# Side-chain swaps in an antibody against an Ada metal-binding domain

This site mixes greasy and charged chemistry: leucine, isoleucine and proline lie among glutamates and an arginine, on helices and an adjoining loop. A binder has to cover the nonpolar surface without stranding a charge away from water. The target is an Ada DNA repair metal-binding domain-containing protein from Bacillota, possibly a single domain of it.

Target: MEREEKIKAVKNKDKRYDGQFFVAVKSTKIVCCPSCSSRTPLEKNIVFFDTLEEALINGYRPCKRCKPEMI

Starting antibody Fv: VH: QVQLVQSGAEVKKPGASVKVSCKASGYSFDNMDINWVRQATGQGLEWMGGMIPVLDKIGYAQKFQGRVTMTTNTAISTAYMELSSLRSEDTAVYYCVRGSLVKVGGKISKEEGPWGQGTLVTVSS VL: QSVLTQPPSASGTPGQRVTISCSGSSSNIGRNPVSWYQQLPGTAPKLLIYSDNIRPSGVPDRFSGSKSGTSASLAIGGLQSEDEADYYCAASGGLLNPTMVFGGGTRLTVL

Backbone model:
Amino acid sequence: MEREEKIKAVKNKDKRYDGQFFVAVKSTKIVCCPSCSSRTPLEKNIVFFDTLEEALINGYRPCKRCKPEMI
Amino acid sequence: QVQLVQSGAEVKKPGASVKVSCKASGYSFDNMDINWVRQATGQGLEWMGGMIPVLDKIGYAQKFQGRVTMTTNTAISTAYMELSSLRSEDTAVYYCVRGSLVKVGGKISKEEGPWGQGTLVTVSS
Amino acid sequence: QSVLTQPPSASGTPGQRVTISCSGSSSNIGRNPVSWYQQLPGTAPKLLIYSDNIRPSGVPDRFSGSKSGTSASLAIGGLQSEDEADYYCAASGGLLNPTMVFGGGTRLTVL
């Protein structure tokens, strides 16, 4: 998926993409599902990862609200 | 240079509990797991359980489910394994072993080690 | 009754190449990384190989690992007397899974 498509999925909180990519927020160092109910972060602060382990090795911690490790 | 230093040897009676500690130095708890493995004299390695603290995940071997509890105190970089209702067949050396996520050749994998020095637990009447 | 199956013993003479097999299933070796450990008498195990075939720093290049399907193998080339030890294979339950499975161990004798 292109970055623009991923950003659209995040803005729409689209559950269909949960587990297909992960939404990491540079400012908080938190990694979420695309469907996370938290406020949509600024696009410039978003890093996408294809897997949760890639986000973890880059120092991101899982979101306690959407619990991306459970998907 | 990561080291895992375990608590000293223990002698217990049947029915008692033991709590073994494993203190890490030279590493962060980020993106890593801690496993507990025991070895009776002259026997092989037996996985008891493990945890991934950053994910709040714990798994226990079925054989030990209900008797084992694994916890951490991240402020002092220490993991604990407590085994209750001890029997003579629980006499063994108990090891902690670290695992961490590493990236090699663009692929993420798990590097297991180092191991703690081991804690002998003797259960006798 | 280890989850992974290893031969209980192996032997060789100095300079020979020895292999130790490790047989598992699609639920462990078939999908997850394999590691190998050397255990000298009276000591904790030491990592020899992780991620199927990667040597950590300080492990001699005469140790090598490989995996095919649901089986893994440790090869020790140029066998030396100090290689006499117990060797264990292990597999994780996955990168984000806090489980491990071990082989029963192989006692290597250097003649």

All structures and changes in binding reported here are predicted, not measured. HC and LC mark the antibody's heavy and light chains, each numbered sequentially, and unprefixed residues belong to the target. Each step is built on and compared with the reference, the best design so far.

## Step 1: LC G93M and LC N97S

Both swaps fall in CDR-L3, at residues with no stable hold on the target. The modelled interaction gets stronger, and both are carried forward. Neither new side chain engages the target, although HC V54 now meets P62. The effect may be indirect, through loop shape, but the contacts do not settle this.

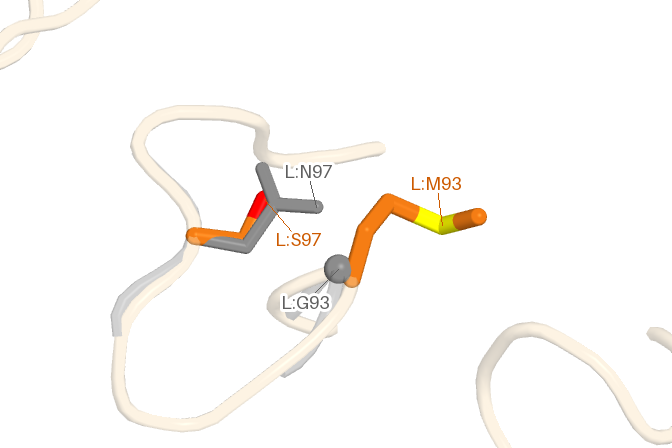
LC G93M and LC N97S have no target residue near enough to draw; close-ups show old side chains gray, new ones orange and target residues blue. Dashes in these pictures mark polar contacts in a single prediction; the text follows the consensus of the predictions, so the two can differ.

## Step 2: HC L55K and LC L95K

HC L55, in CDR-H2, rests against L56, P62 and E69, while LC L95, in CDR-L3, lies against E53. With lysine at both, the modelled interaction gets much weaker. No reliable binding arrangement emerges. Despite the nearby glutamates, the leucines probably supply nonpolar cover that a charged side chain replaces poorly.

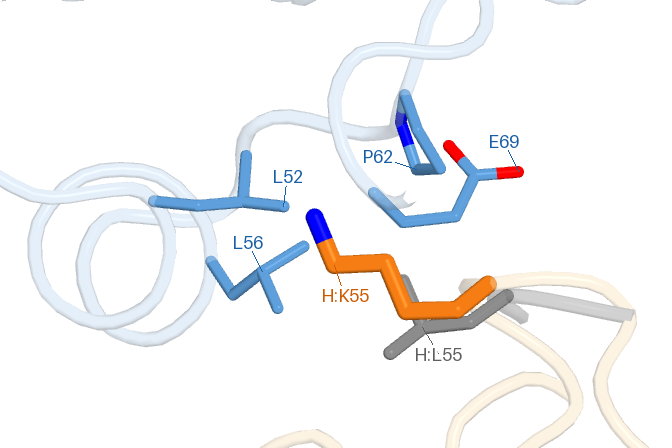
HC L55K, overlaid on the earlier pose, with L52, L56, P62 and E69.

## Step 3: HC D30N and LC D52N

HC D30, in CDR-H1, forms a salt bridge with R61, and LC D52, in CDR-L2, has no regular partner. Turning both into neutral amides leaves the modelled interaction essentially unchanged, and the reference stays. Neither asparagine holds the target, and HC V54 leaves P62. The salt bridge appears dispensable, perhaps because water competes for it.

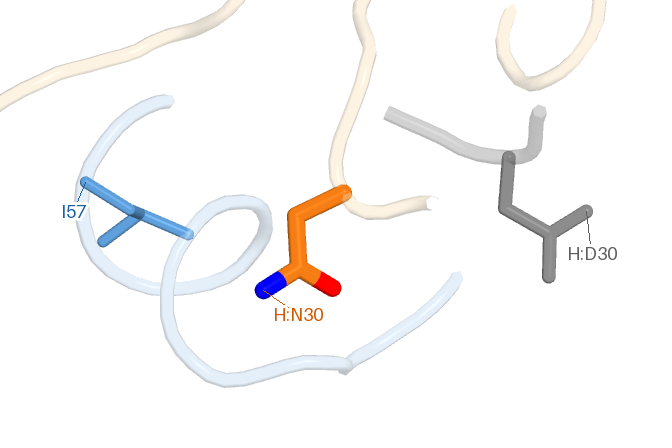
HC D30N, with the old binder overlaid on the new pose, and I57.

## Step 4: LC L95Y and LC L96M

These neighboring leucines touch E53 and L52, respectively. Replacing them makes the modelled interaction far weaker, and the antibody cannot be placed with confidence. A bulky ring and a flexible thioether may fit the helix less well than the leucine pair.

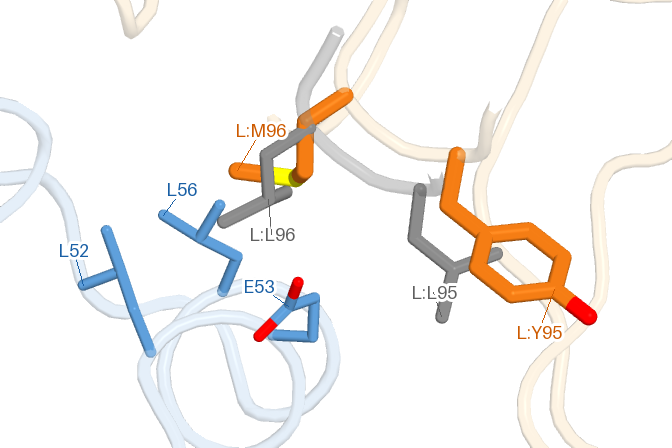
LC L95Y and LC L96M with L52, E53 and L56.

## Step 5: HC N31D and HC L101E

HC N31, in CDR-H1, makes no lasting contact, whereas HC L101, in CDR-H3, covers E53, L56 and I57. The modelled interaction weakens sharply, and the docking becomes uncertain. A likely cause is the carboxylate of HC E101, which would face nonpolar side chains and the like charge of E53, though HC D31 may contribute.

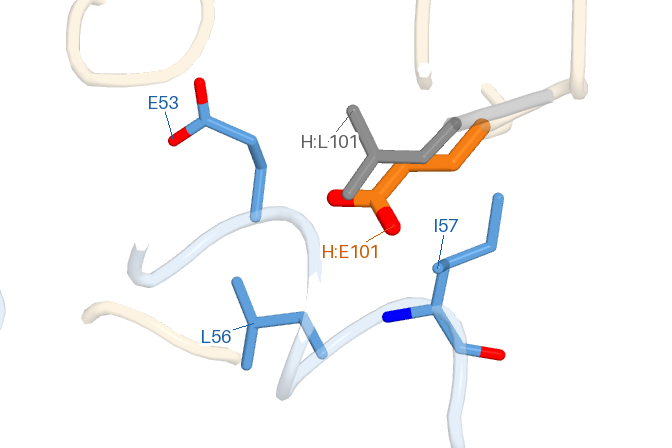
HC L101E, overlaid on the earlier pose, with E53, L56 and I57.

## Step 6: HC V54I and HC L55P

In CDR-H2, HC V54 touches P62, and HC L55 spans L56, P62 and E69. A much weaker modelled interaction follows, without a dependable pose. Proline lacks leucine's reach and constrains the backbone, so it is the likelier culprit.

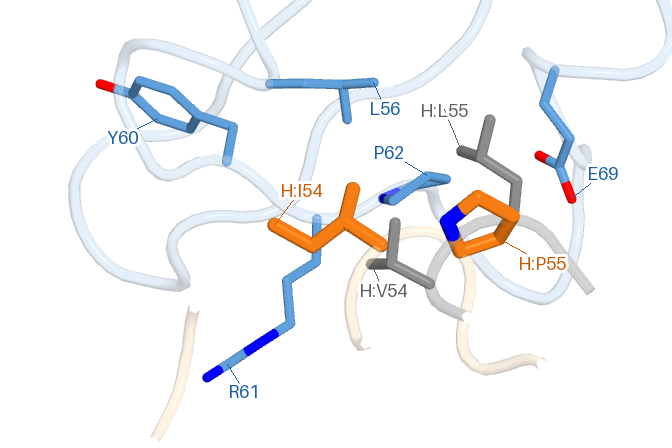
HC V54I and HC L55P with L56, Y60, R61, P62 and E69.

## Step 7: HC N31G and HC K57V

HC N31 has no settled partner, but HC K57, in CDR-H2, lies along E69 and hydrogen-bonds to its backbone. The modelled interaction gets weaker. Neither replacement engages the target, and HC V54 loses P62. Valine is short and has no side-chain donor, which plausibly explains the loss, although glycine may also loosen CDR-H1.

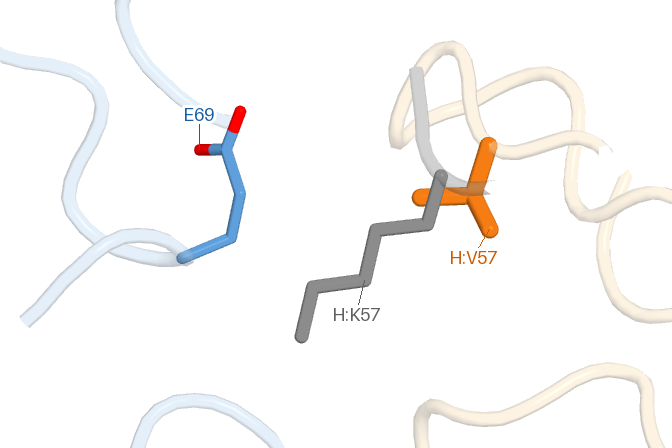
HC K57V with E69.

## Step 8: HC D30Y and LC L95F

Aromatic rings replace HC D30, the salt-bridge partner of R61, and LC L95, which adjoins E53. The modelled interaction is far weaker. Each ring touches its predecessor's partner, but the salt bridge and the HC V54 contact with P62 disappear. Step 3 tolerates those same losses, so poor fit of one or both rings seems more likely.

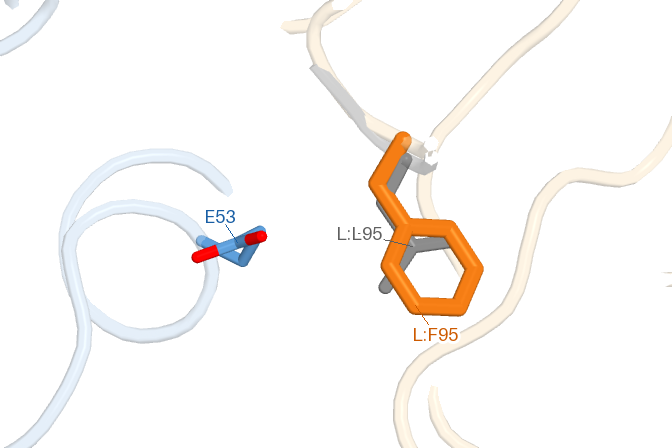
LC L95F with E53.

## Step 9: HC L55M and HC V102I

HC L55 sits against L56, P62 and E69, while HC V102, in CDR-H3, only grazes I57. These conservative swaps make the modelled interaction much weaker, leaving no trustworthy pose. Both side chains stay nonpolar, which suggests that shape matters at one or both positions.

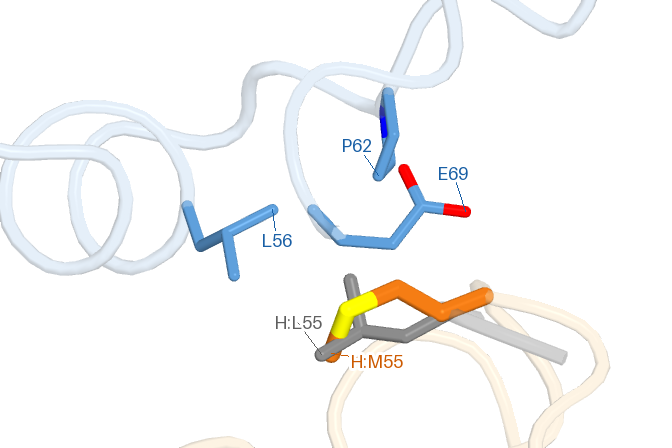
HC L55M with L56, P62 and E69.

## Step 10: HC L55Y and HC I108Y

Tyrosine replaces HC L55, at L56, P62 and E69, and HC I108, which lies across E53 and E54 from CDR-H3. The modelled interaction weakens greatly, and the complex has no convincing arrangement. Either ring may be too large for the space an aliphatic side chain fills.

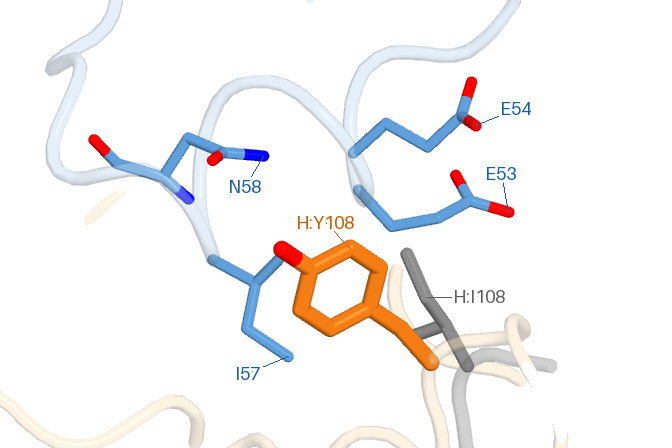
HC I108Y, overlaid on the earlier pose, with E53, E54, I57 and N58.

## Step 11: HC D30E and HC L101I

One swap lengthens the acid paired with R61, and the other moves the branch of the leucine covering E53, L56 and I57. The modelled interaction becomes much weaker. HC E30 does not keep the salt bridge, and HC I101 retains only I57. Given step 3, the reduced cover of the helix is the more probable cause.

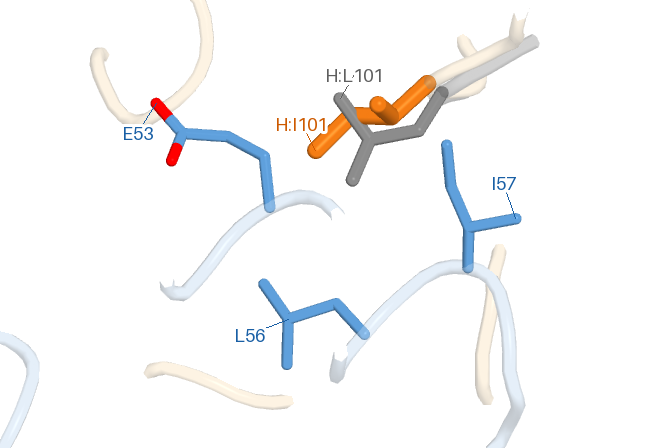
HC L101I with E53, L56 and I57.

## Step 12: HC D30Q and HC V102F

HC D30 pairs with R61, and HC V102 brushes I57. Here the modelled interaction is far weaker. HC Q30 lets go of R61, HC F102 still only skims I57, and HC V54 leaves P62, while HC K103 gains a salt bridge with E54. These contacts do not account for so large a drop.

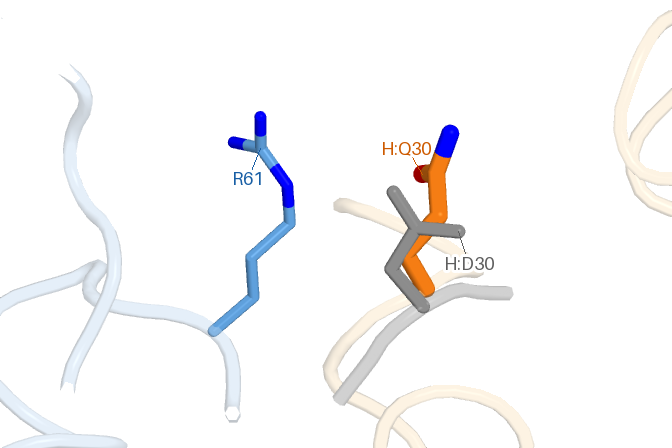
HC D30Q with R61.

## Step 13: HC L101D and HC K103A

Within CDR-H3, HC L101 covers E53, L56 and I57, and HC K103 makes glancing contact with I57. The pair of swaps greatly weakens the modelled interaction, and placement becomes unreliable. As in step 5, an acid probably suits this patch poorly, and removing the lysine makes the loop still more negative beside an acidic helix.

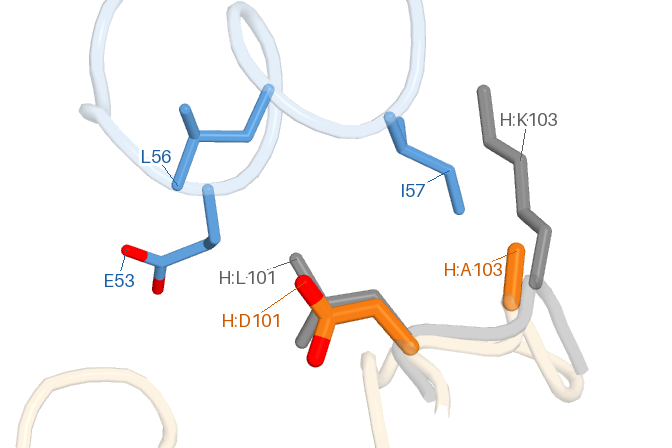
HC L101D and HC K103A, overlaid on the earlier pose, with E53, L56 and I57.

## Step 14: HC N31F and HC G99A

Neither HC N31 nor HC G99, in CDR-H3, has a persistent target contact. The modelled interaction gets stronger, and this design becomes the reference. HC F31 now nestles against L56, G59, Y60 and R61, while HC A99 stays unengaged and HC V54 loses P62. The ring probably helps by burying unused surface between helix and loop, although alanine could also stiffen CDR-H3.

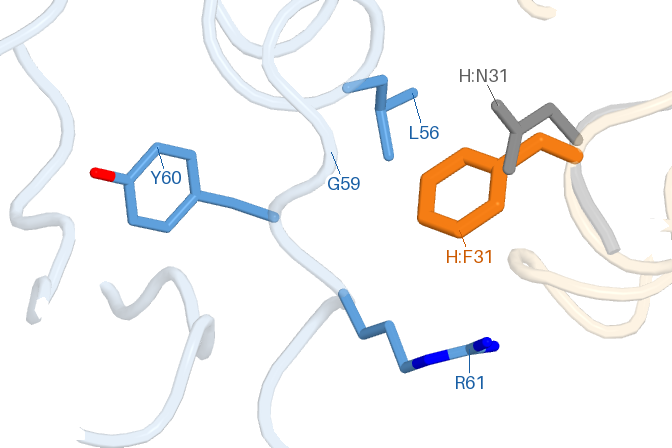
HC N31F with L56, G59, Y60 and R61.

## Step 15: HC L55V and LC L95I

Beta-branched residues replace HC L55, at L56, P62 and E69, and LC L95, at E53. The modelled interaction gets much weaker. LC I95 keeps E53, but HC V55 reaches only E69. HC F31 loses Y60, HC V54 shifts from R61 to L56, HC I108 gains I57 and LC L96 gains L56. This rearrangement apparently cannot make up for valine's shorter reach, though LC I95 may share responsibility.

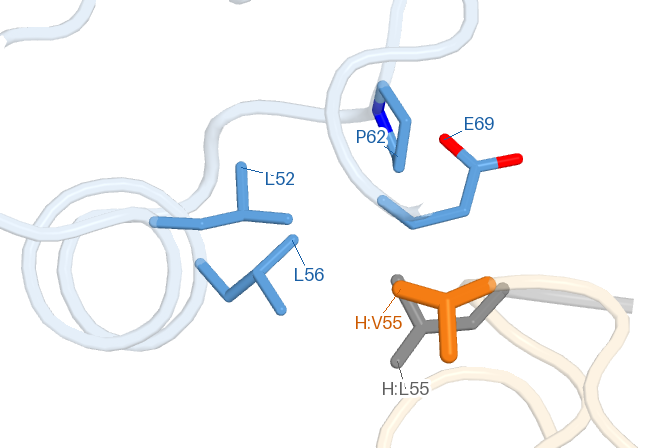
HC L55V with L52, L56, P62 and E69.

## The resulting design

The best design comes from step 14 and carries LC G93M, LC N97S, HC N31F and HC G99A. Its modelled interaction is much stronger than that of the starting antibody, and its interface is predicted with moderate confidence.

Final sequence: VH: QVQLVQSGAEVKKPGASVKVSCKASGYSFDFMDINWVRQATGQGLEWMGGMIPVLDKIGYAQKFQGRVTMTTNTAISTAYMELSSLRSEDTAVYYCVRASLVKVGGKISKEEGPWGQGTLVTVSS VL: QSVLTQPPSASGTPGQRVTISCSGSSSNIGRNPVSWYQQLPGTAPKLLIYSDNIRPSGVPDRFSGSKSGTSASLAIGGLQSEDEADYYCAASMGLLSPTMVFGGGTRLTVL

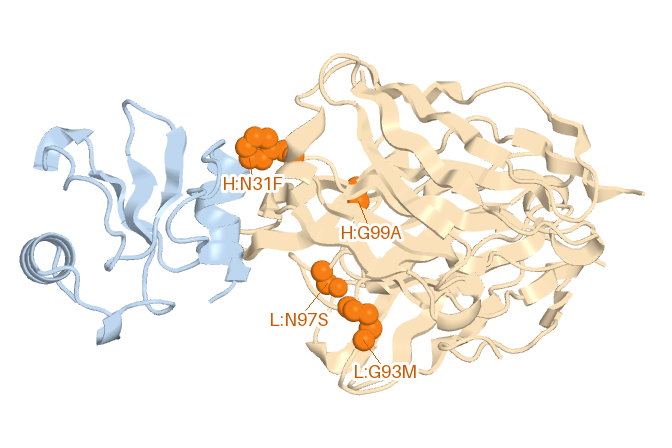
The final complex, with the target pale blue, the binder pale orange and side chains that differ from the start as orange spheres.

## What the target wants

The predictions favor well-fitted nonpolar cover of the helix around L56 and the adjoining loop. Leucine is preferred at HC L55, against L56, P62 and E69, and at HC L101, against E53, L56 and I57. LC L95, LC L96 and HC I108 extend the aliphatic cover over L52, E53 and E54. An aromatic ring at HC F31 suits the surface from L56 to R61.

Polar contacts appear secondary. The HC D30 salt bridge with R61 can be lost with little predicted effect. HC K57 may be worth keeping, although its contact with E69 is not evident in the final model.

The predictions disfavor charges, rings and even similar nonpolar residues in place of the contacting leucines, as well as added bulk at HC V102 or HC I108. Because every swap is tested alongside another, these preferences for individual positions remain inferences.